The starting design is a 91-residue minibinder that lays its second helix and the loops on either side across its target, a GNAT family N-acetyltransferase from Streptomyces. All structures and binding effects described here come from computational models, and none is an experimental finding.

Target sequence: MRSGIALRRQIHGHLKNHQGLVLVVAYERGTAVGFGYAFPCSAEHWFGPDLIGGVPEGARTQRLMGLCELAVRPPWQARGIGTQIHTTLINAINPQWSSLLALPSNHRCQDLYTRLGYQHAGQYRNTADGPAFDLLLLRVDHP

Starting design: MTKEEKKELKKILKEILKLVKEMKEVIESGKGFGDYSQEDFLKLIYLVALSGYVFQVLGVRPYFDFENLTEEDLEYVEKKVKKLIKKLDEE

A model of the two together, with the target as the first chain:
Amino acid sequence: MRSGIALRRQIHGHLKNHQGLVLVVAYERGTAVGFGYAFPCSAEHWFGPDLIGGVPEGARTQRLMGLCELAVRPPWQARGIGTQIHTTLINAINPQWSSLLALPSNHRCQDLYTRLGYQHAGQYRNTADGPAFDLLLLRVDHP
Amino acid sequence: MTKEEKKELKKILKEILKLVKEMKEVIESGKGFGDYSQEDFLKLIYLVALSGYVFQVLGVRPYFDFENLTEEDLEYVEKKVKKLIKKLDEE
Repeated sequence: MRSGIALRRQIHGHLKNHQGLVLVVAYERGTAVGFGYAFPCSAEHWFGPDLIGGVPEGARTQRLMGLCELAVRPPWQARGIGTQIHTTLINAINPQWSSLLALPSNHRCQDLYTRLGYQHAGQYRNTADGPAFDLLLLRVDHP
Repeated sequence: MTKEEKKELKKILKEILKLVKEMKEVIESGKGFGDYSQEDFLKLIYLVALSGYVFQVLGVRPYFDFENLTEEDLEYVEKKVKKLIKKLDEE
């Protein structure tokens, strides 16, 4: 563990009986410096009809985690905190696959996910005139 | 969904609307992701996590560019939350 950082799993009190969502907040000496949240999800909802045919069969049939947000405040970036948050989410949810959406232009986040072993699995747009996001996919527990 | 679960979900939805209003004020003050106070950063965290959970219930793949948060992003969340509150009131 990297010293000086405490990771706390939080489930918002109003949501504690709705299984799956995990919020991790990273603290340095009581100051929140980063966070991430994720939830188990079905492939049908996560990938949708346009992308589900292009992902590996395992990602369609095995336990899938949707990694929705992962961020570290700029003064604390590049200290491995993002990796610690990601590991804590994986350990809490215990998925076989993890997937996320990232803007191609967000190089810091893309670099982090590449180091974590994520691979490109497609592109997603909410609207025809909206931005394209890289769909990233990680097989958990396989090198 | 039970009557109690609907009541709890509505409380969460109303909290999201409050957080949207507060985060609009933070953006209007000129603060960006690196400049949030501790209090404002926690508001952002709860807004993002609560909204993400609600969108999961709706079967929508969530996206929220919190590092470059815009008023348009906040209005999108507001619209979706108000629609869900209306549906819960109809049940």

Along the binder's second helix, F41, I45, V48 and A49 cover a largely hydrophobic stretch of target strands that includes L23, V25, F35 and Y37. In the preceding loop, binder F33 rests against target A71 to P74. In the following loop, binder R61 hydrogen-bonds to the backbone of target W46, and binder E67 forms a salt bridge with target R108. Every substitution below is in the binder and is made on the current lead, the best design so far.

What happens with Y53R+Q56R? Both sit in the second helix, where Y53 touches target L21 and Q56 touches target F39.

Result: The predicted effect is negative. R56 still reaches F39, but R53 finds no lasting partner. Trading a ring on a leucine for a charged chain may be the cost, though the two substitutions cannot be separated.

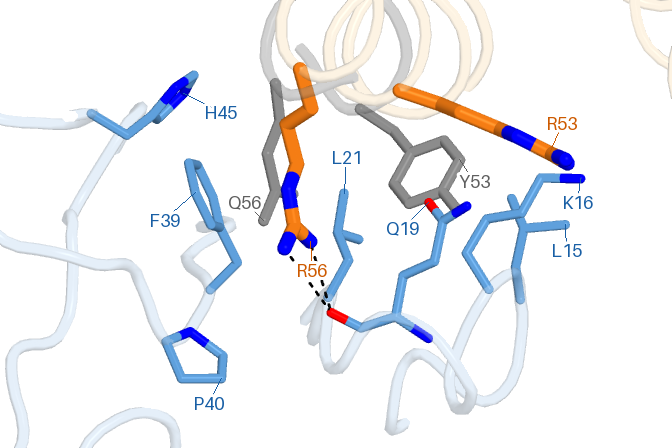
Y53R+Q56R near target L21 and F39, with old side chains in gray, new ones in orange and target residues in blue. These views use one predicted model apiece and draw its polar contacts as dashes; the discussion ignores those that don't recur across predictions.

What does A49V do? This small residue in the second helix lies against target L23.

Result: The modelled interaction gets stronger, and A49V enters the current lead. Valine keeps L23 and adds target Y37, while binder V48 gives up its own contact with that tyrosine. The extra methyl groups probably fill hydrophobic space that alanine leaves open.

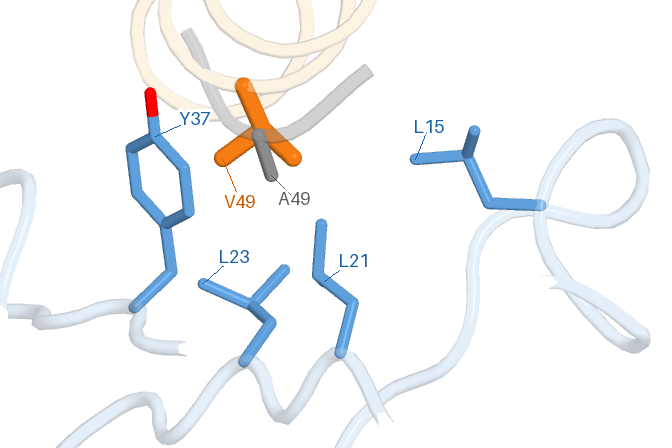
A49V with target L15, L21, L23 and Y37.

How does the interface respond to F41I? The ring of F41 spreads across target A32, V33, G34, F35 and R73.

Result: The predicted effect is strongly negative. Isoleucine retains only R73. Losing the strand from A32 to F35, with no new interaction in return, is the likely reason.

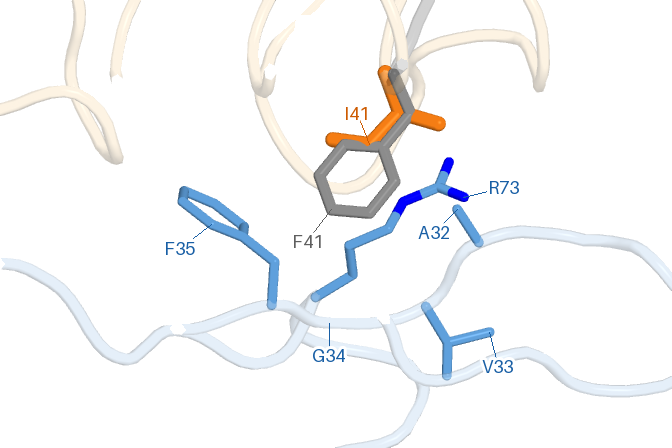
F41I with target A32 to F35 and R73.

And I45S, one helical turn along? I45 nestles among target L23, V25 and F35.

Result: The modelled interaction gets much weaker, and the binder can no longer be placed reliably. There are no new contacts to interpret, but a small polar serine presumably makes a poor partner for this hydrophobic patch.

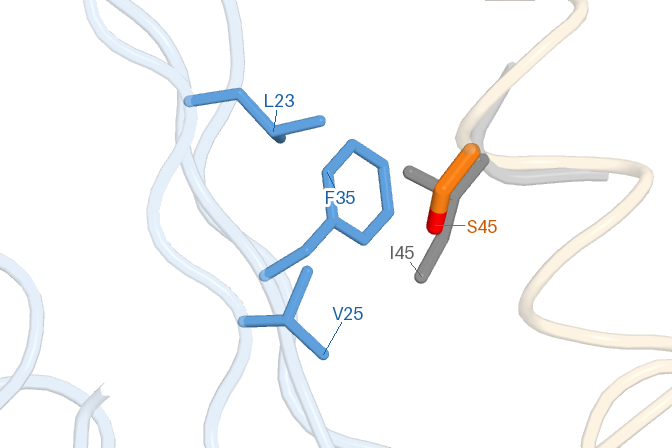
I45S, overlaid on the earlier design's pose, with target L23, V25 and F35.

What comes of F33D+F41Y? Loop residue F33 touches target R73 and P74 and forms a backbone hydrogen bond with R73, while F41 covers target A32 to F35 and R73.

Result: The predicted effect is roughly neutral, so the current lead stands. D33 has no consistent contact, and Y41 keeps its predecessor's partners except F35. The similar ring may preserve the fit at 41, but the contacts do not explain why losing F33 is tolerated.

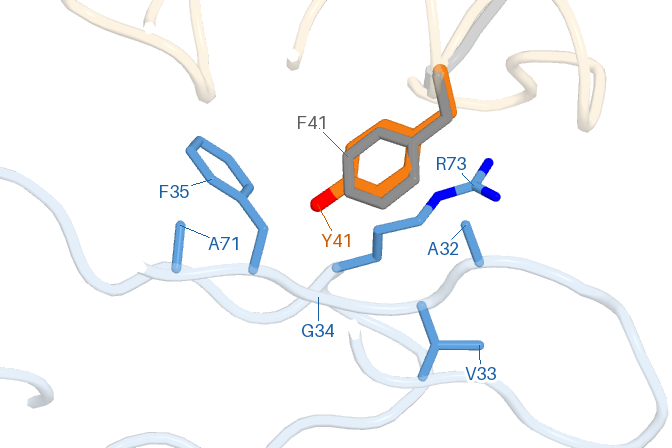
F41Y with target A32 to F35, A71 and R73.

How does F66M compare? In the loop after the second helix, F66 meets target F35, E69 and A71.

Result: Little changes in the modelled interaction. Methionine holds only F35, while binder R61 gains target L101 and Y124, and binder E67 hydrogen-bonds to target Q77. Those gains may offset the lost ring.

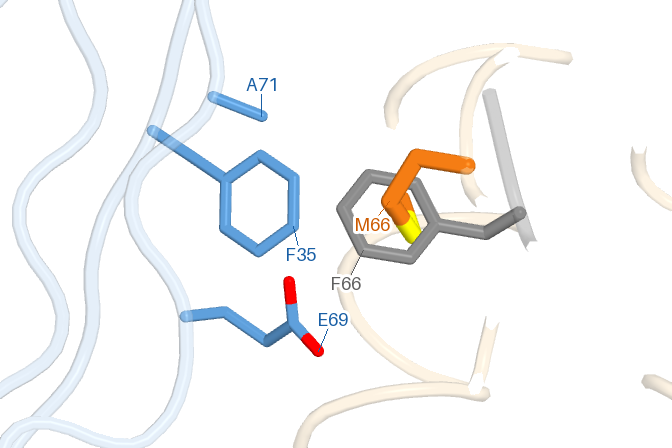
F66M with target F35, E69 and A71.

What should we expect of F41L+L50S? F41 lies over target A32 to F35 and R73, and L50, farther along the helix, contacts target H12 and L15.

Result: The modelled interaction gets weaker. L41 keeps just A32 and R73, and S50 only grazes target H12 and H14. The binder settles differently, with its F66 leaving target F35 and A71. Reduced hydrophobic coverage is a plausible cause, though neither substitution is isolated.

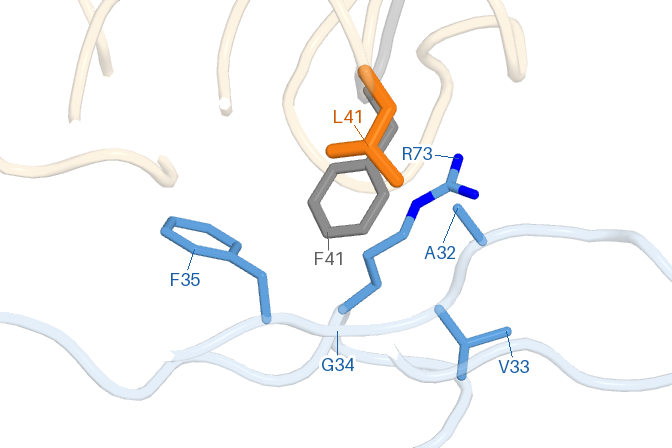
F41L with target A32 to F35 and R73.

What about I12L, in the binder's first helix? I12 rests against target H14.

Result: The predicted effect is negative. Leucine still touches H14, so the contacts offer no clear explanation. Even isomers need not be interchangeable.

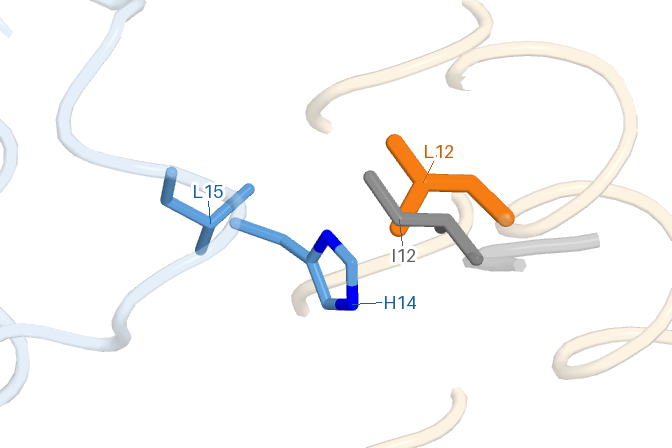
I12L with target H14 and L15.

Where does L42M+Y53E take us? L42 only brushes target Q10, Y27 and A32. Y53 now contacts target L15, H18 and L21, with a hydrogen bond to H18.

Result: The modelled interaction stays about level, and neither substitution is kept. M42 remains peripheral. E53 touches target G13, H18 and L21 and hydrogen-bonds to the backbone of target H14, perhaps replacing what tyrosine supplies.

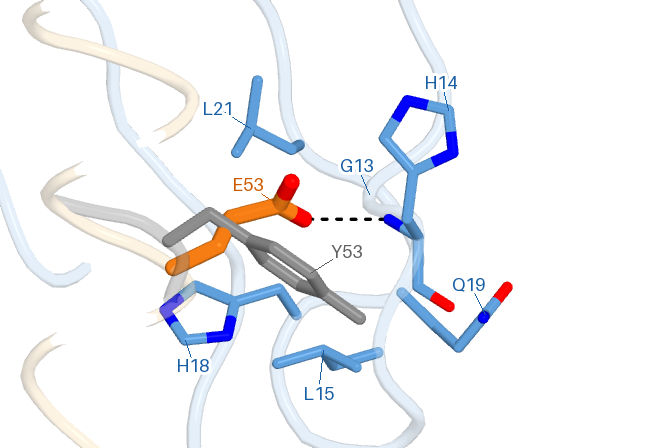
Y53E with target G13, H14, L15, H18 and L21.

What follows from F41T? Here a small, hydroxyl-bearing side chain replaces the ring that spans target A32 to F35 and R73.

Result: The predicted effect is close to neutral. Threonine touches only A32 and R73, but it also hydrogen-bonds to R73. That bond, which the side chains of isoleucine and leucine cannot make, may compensate for the smaller surface.

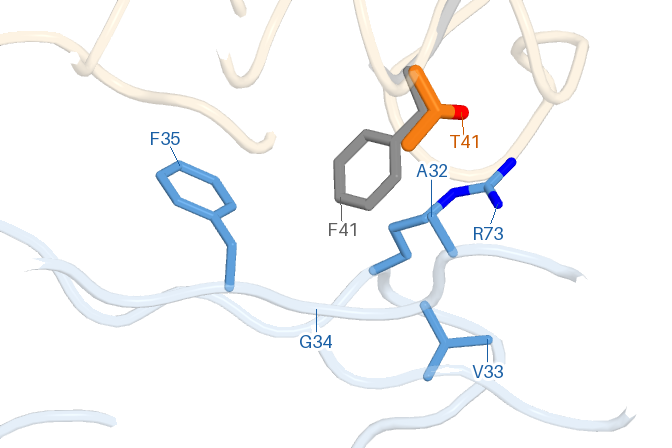
F41T with target A32 to F35 and R73.

How does F41K+Y53F fare? F41 covers target A32 to F35 and R73, while Y53 touches target L15, H18 and L21 and hydrogen-bonds to H18.

Result: The modelled interaction gets far weaker. K41 abandons the old site for a hydrogen bond to target T31, and F53 keeps its neighbours but loses the bond to H18. The binder moves, breaking the backbone bond between its Y36 and target R73. A lysine near that arginine could be unfavorable, but F53 may contribute too.

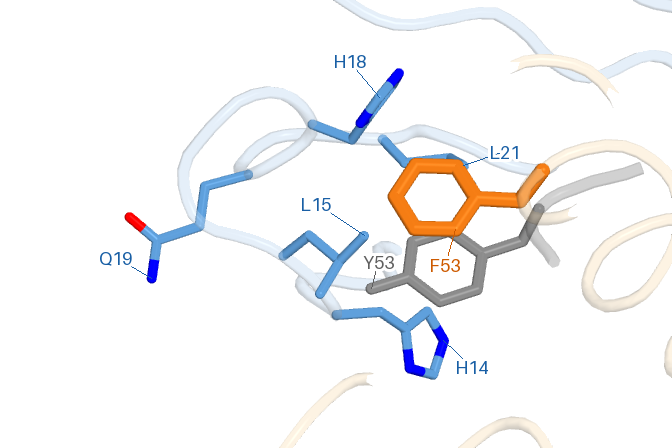
Y53F with target H14, L15, H18 and L21.

What happens when L50K brings a charge to the second helix? L50 lies against target H12 and L15.

Result: There is little predicted effect either way. K50 makes no persistent contact, and the binder repositions so that its E5 and E8 meet target L15. These first-helix contacts may make up for the leucine.

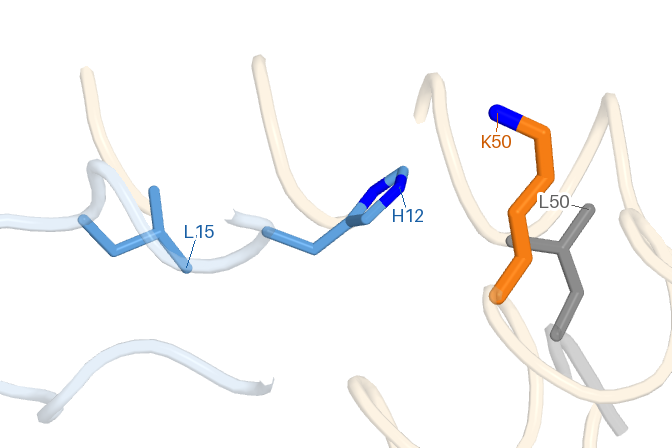
L50K with target H12 and L15.

What does R61K change? Loop residue R61 hydrogen-bonds to the backbone of target W46 and, through its own backbone, to target N126.

Result: The modelled interaction is essentially unchanged. Lysine touches N126 but makes neither bond, which suggests that these bonds add little overall. The current lead keeps arginine.

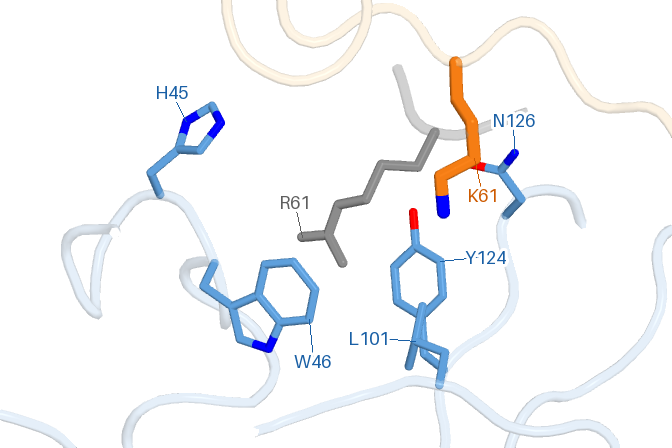
R61K with target W46, L101, Y124 and N126.

How about Y36M, in the loop before the second helix? Y36 engages target R73 through a backbone hydrogen bond.

Result: The predicted effect is positive, and M36 joins V49 in the current lead. The backbone bond persists, while binder F33 gains target F35 and binder Q38 gains target T31 and A32. The benefit may be indirect, with flexible methionine letting its neighbours settle closer.

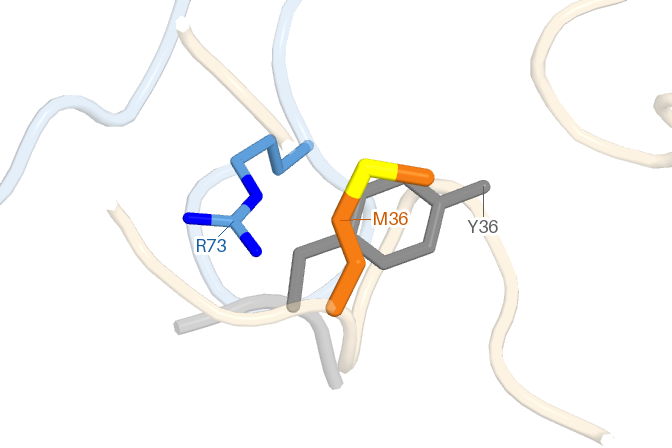
Y36M with target R73.

What is the effect of V48L+Y63Q? In the second helix, V48 touches target F35 and E69. In the following loop, Y63 touches target L103 and F133.

Result: The modelled interaction gets weaker. L48 keeps F35, loses E69 and forms a backbone hydrogen bond to target Y37, while Q63 swaps its hydrophobic partners for a hydrogen bond to target N126. The binder also sits differently. The new bonds apparently do not repay the lost packing, and either substitution could be responsible.

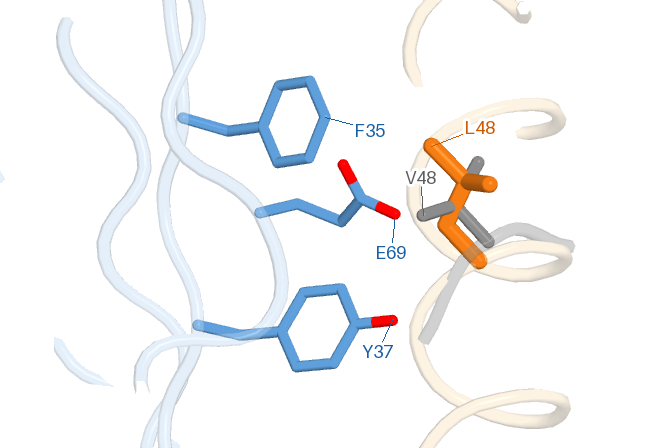
V48L with target F35, Y37 and E69.

What do we get from Y53M+P62A? In the current lead, Y53 touches target L15 and H18 and hydrogen-bonds to H18. Loop residue P62 has no regular partner.

Result: The modelled interaction gets stronger, and both substitutions are carried forward. M53 lies against target H18 and L21, and A62 just skims target E69. Binder Q56 gains H18, and binder V60 gains target N126. Methionine may fit L21 well, or removing proline may relax the loop, so the credit belongs to the pair.

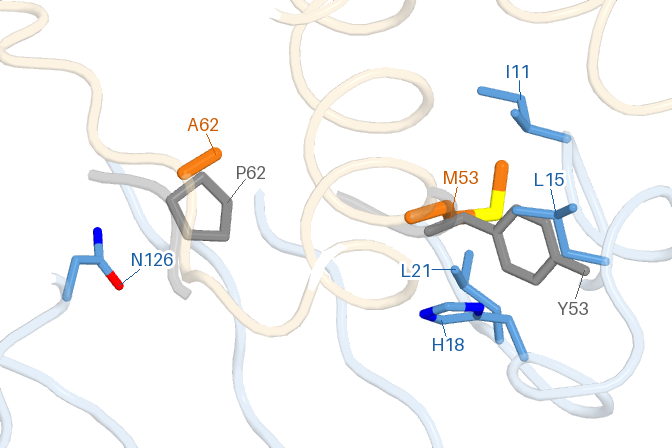
Y53M+P62A with target L15, H18, L21 and N126.

What about M53H? The methionine it replaces contacts target H18 and L21.

Result: The predicted effect is negative. Histidine touches target L15 and H18 and hydrogen-bonds to H18, but lets go of L21. In this setting, nonpolar contact with L21 seems to be worth more than that bond.

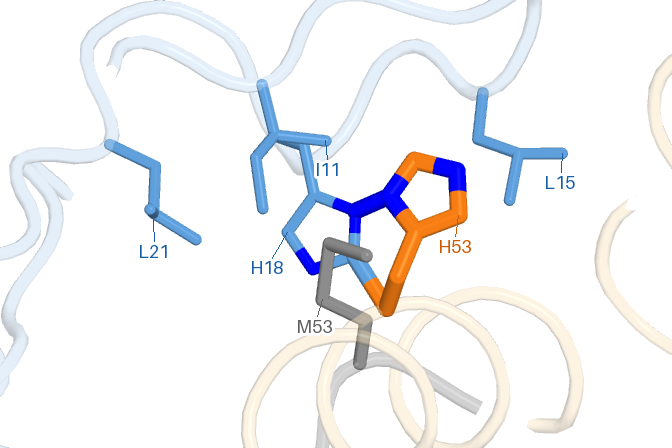
M53H with target L15, H18 and L21.

What does I45V do to the middle of the interface? I45 is still seated among target L23, V25 and F35.

Result: The modelled interaction holds about steady, and isoleucine stays. Valine loses V25 but retains L23 and F35. Set beside serine, this suggests that hydrophobic character matters more here than one extra carbon.

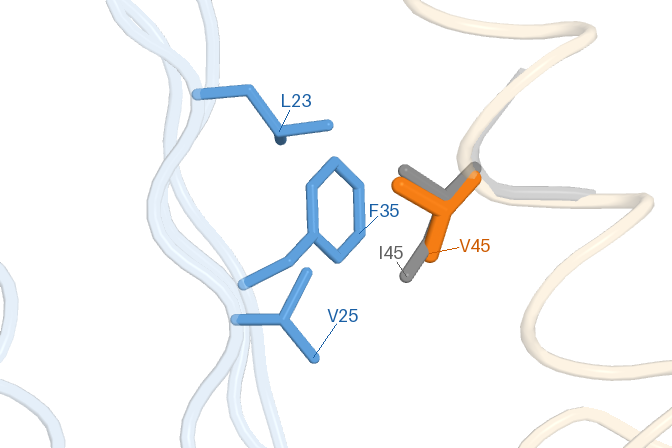
I45V with target L23, V25 and F35.

And V48L on its own? V48 again starts out against target F35 and E69.

Result: The predicted effect is strongly negative. As before, leucine keeps F35, loses E69 and makes a backbone hydrogen bond to target Y37. Binder F33 also loses target F35, and binder V60 loses target N126. The longer side chain probably fits poorly and disturbs the surrounding interface.

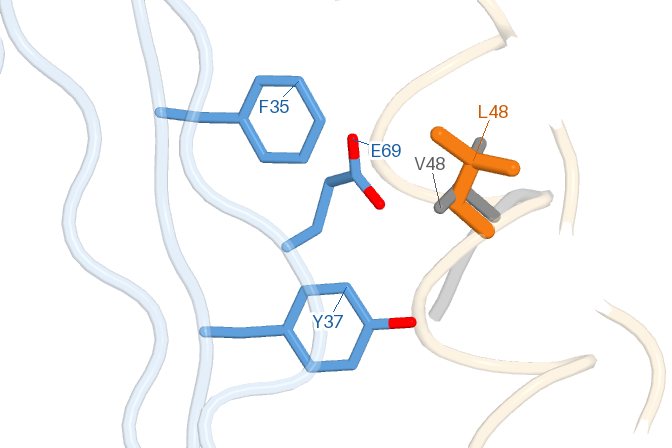
V48L with target F35, Y37 and E69.

The best design overall carries Y36M+A49V+Y53M+P62A. Its predicted interaction is far stronger than that of the starting design, and its interface is modelled with confidence.

Final design: MTKEEKKELKKILKEILKLVKEMKEVIESGKGFGDMSQEDFLKLIYLVVLSGMVFQVLGVRAYFDFENLTEEDLEYVEKKVKKLIKKLDEE

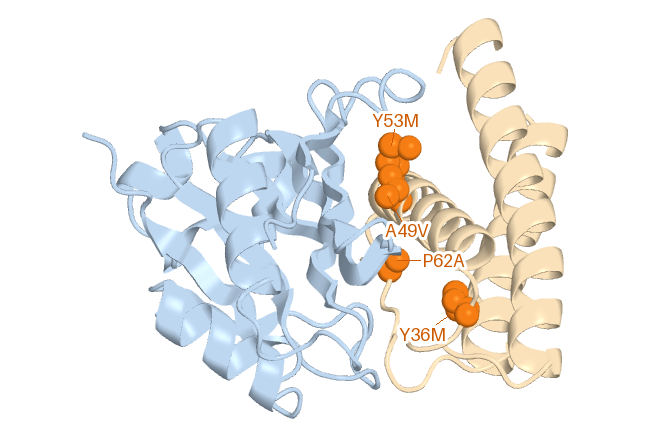
The whole final complex, with the target in pale blue, the binder in pale orange and side chains that differ from the start as orange spheres.

So what does this target want from a binder? The predictions favor a closely fitted hydrophobic face on the binder's second helix. That means isoleucine or valine at 45 against target L23 and F35, valine at 48 against target F35 and E69, and valine at 49 reaching target Y37. At 41 they favor phenylalanine across target A32 to F35 and R73, although threonine with a hydrogen bond to R73 does about as well.

Around that core, they favor methionine at binder position 36, isoleucine at 12, and methionine at 53 against target H18 and L21, together with alanine at 62. Binder positions 50, 61 and 66 tolerate the replacements tried. The substitutions to avoid, by these predictions, are I45S, V48L, F41I, I12L and M53H, along with the pairs Y53R+Q56R, F41L+L50S and F41K+Y53F.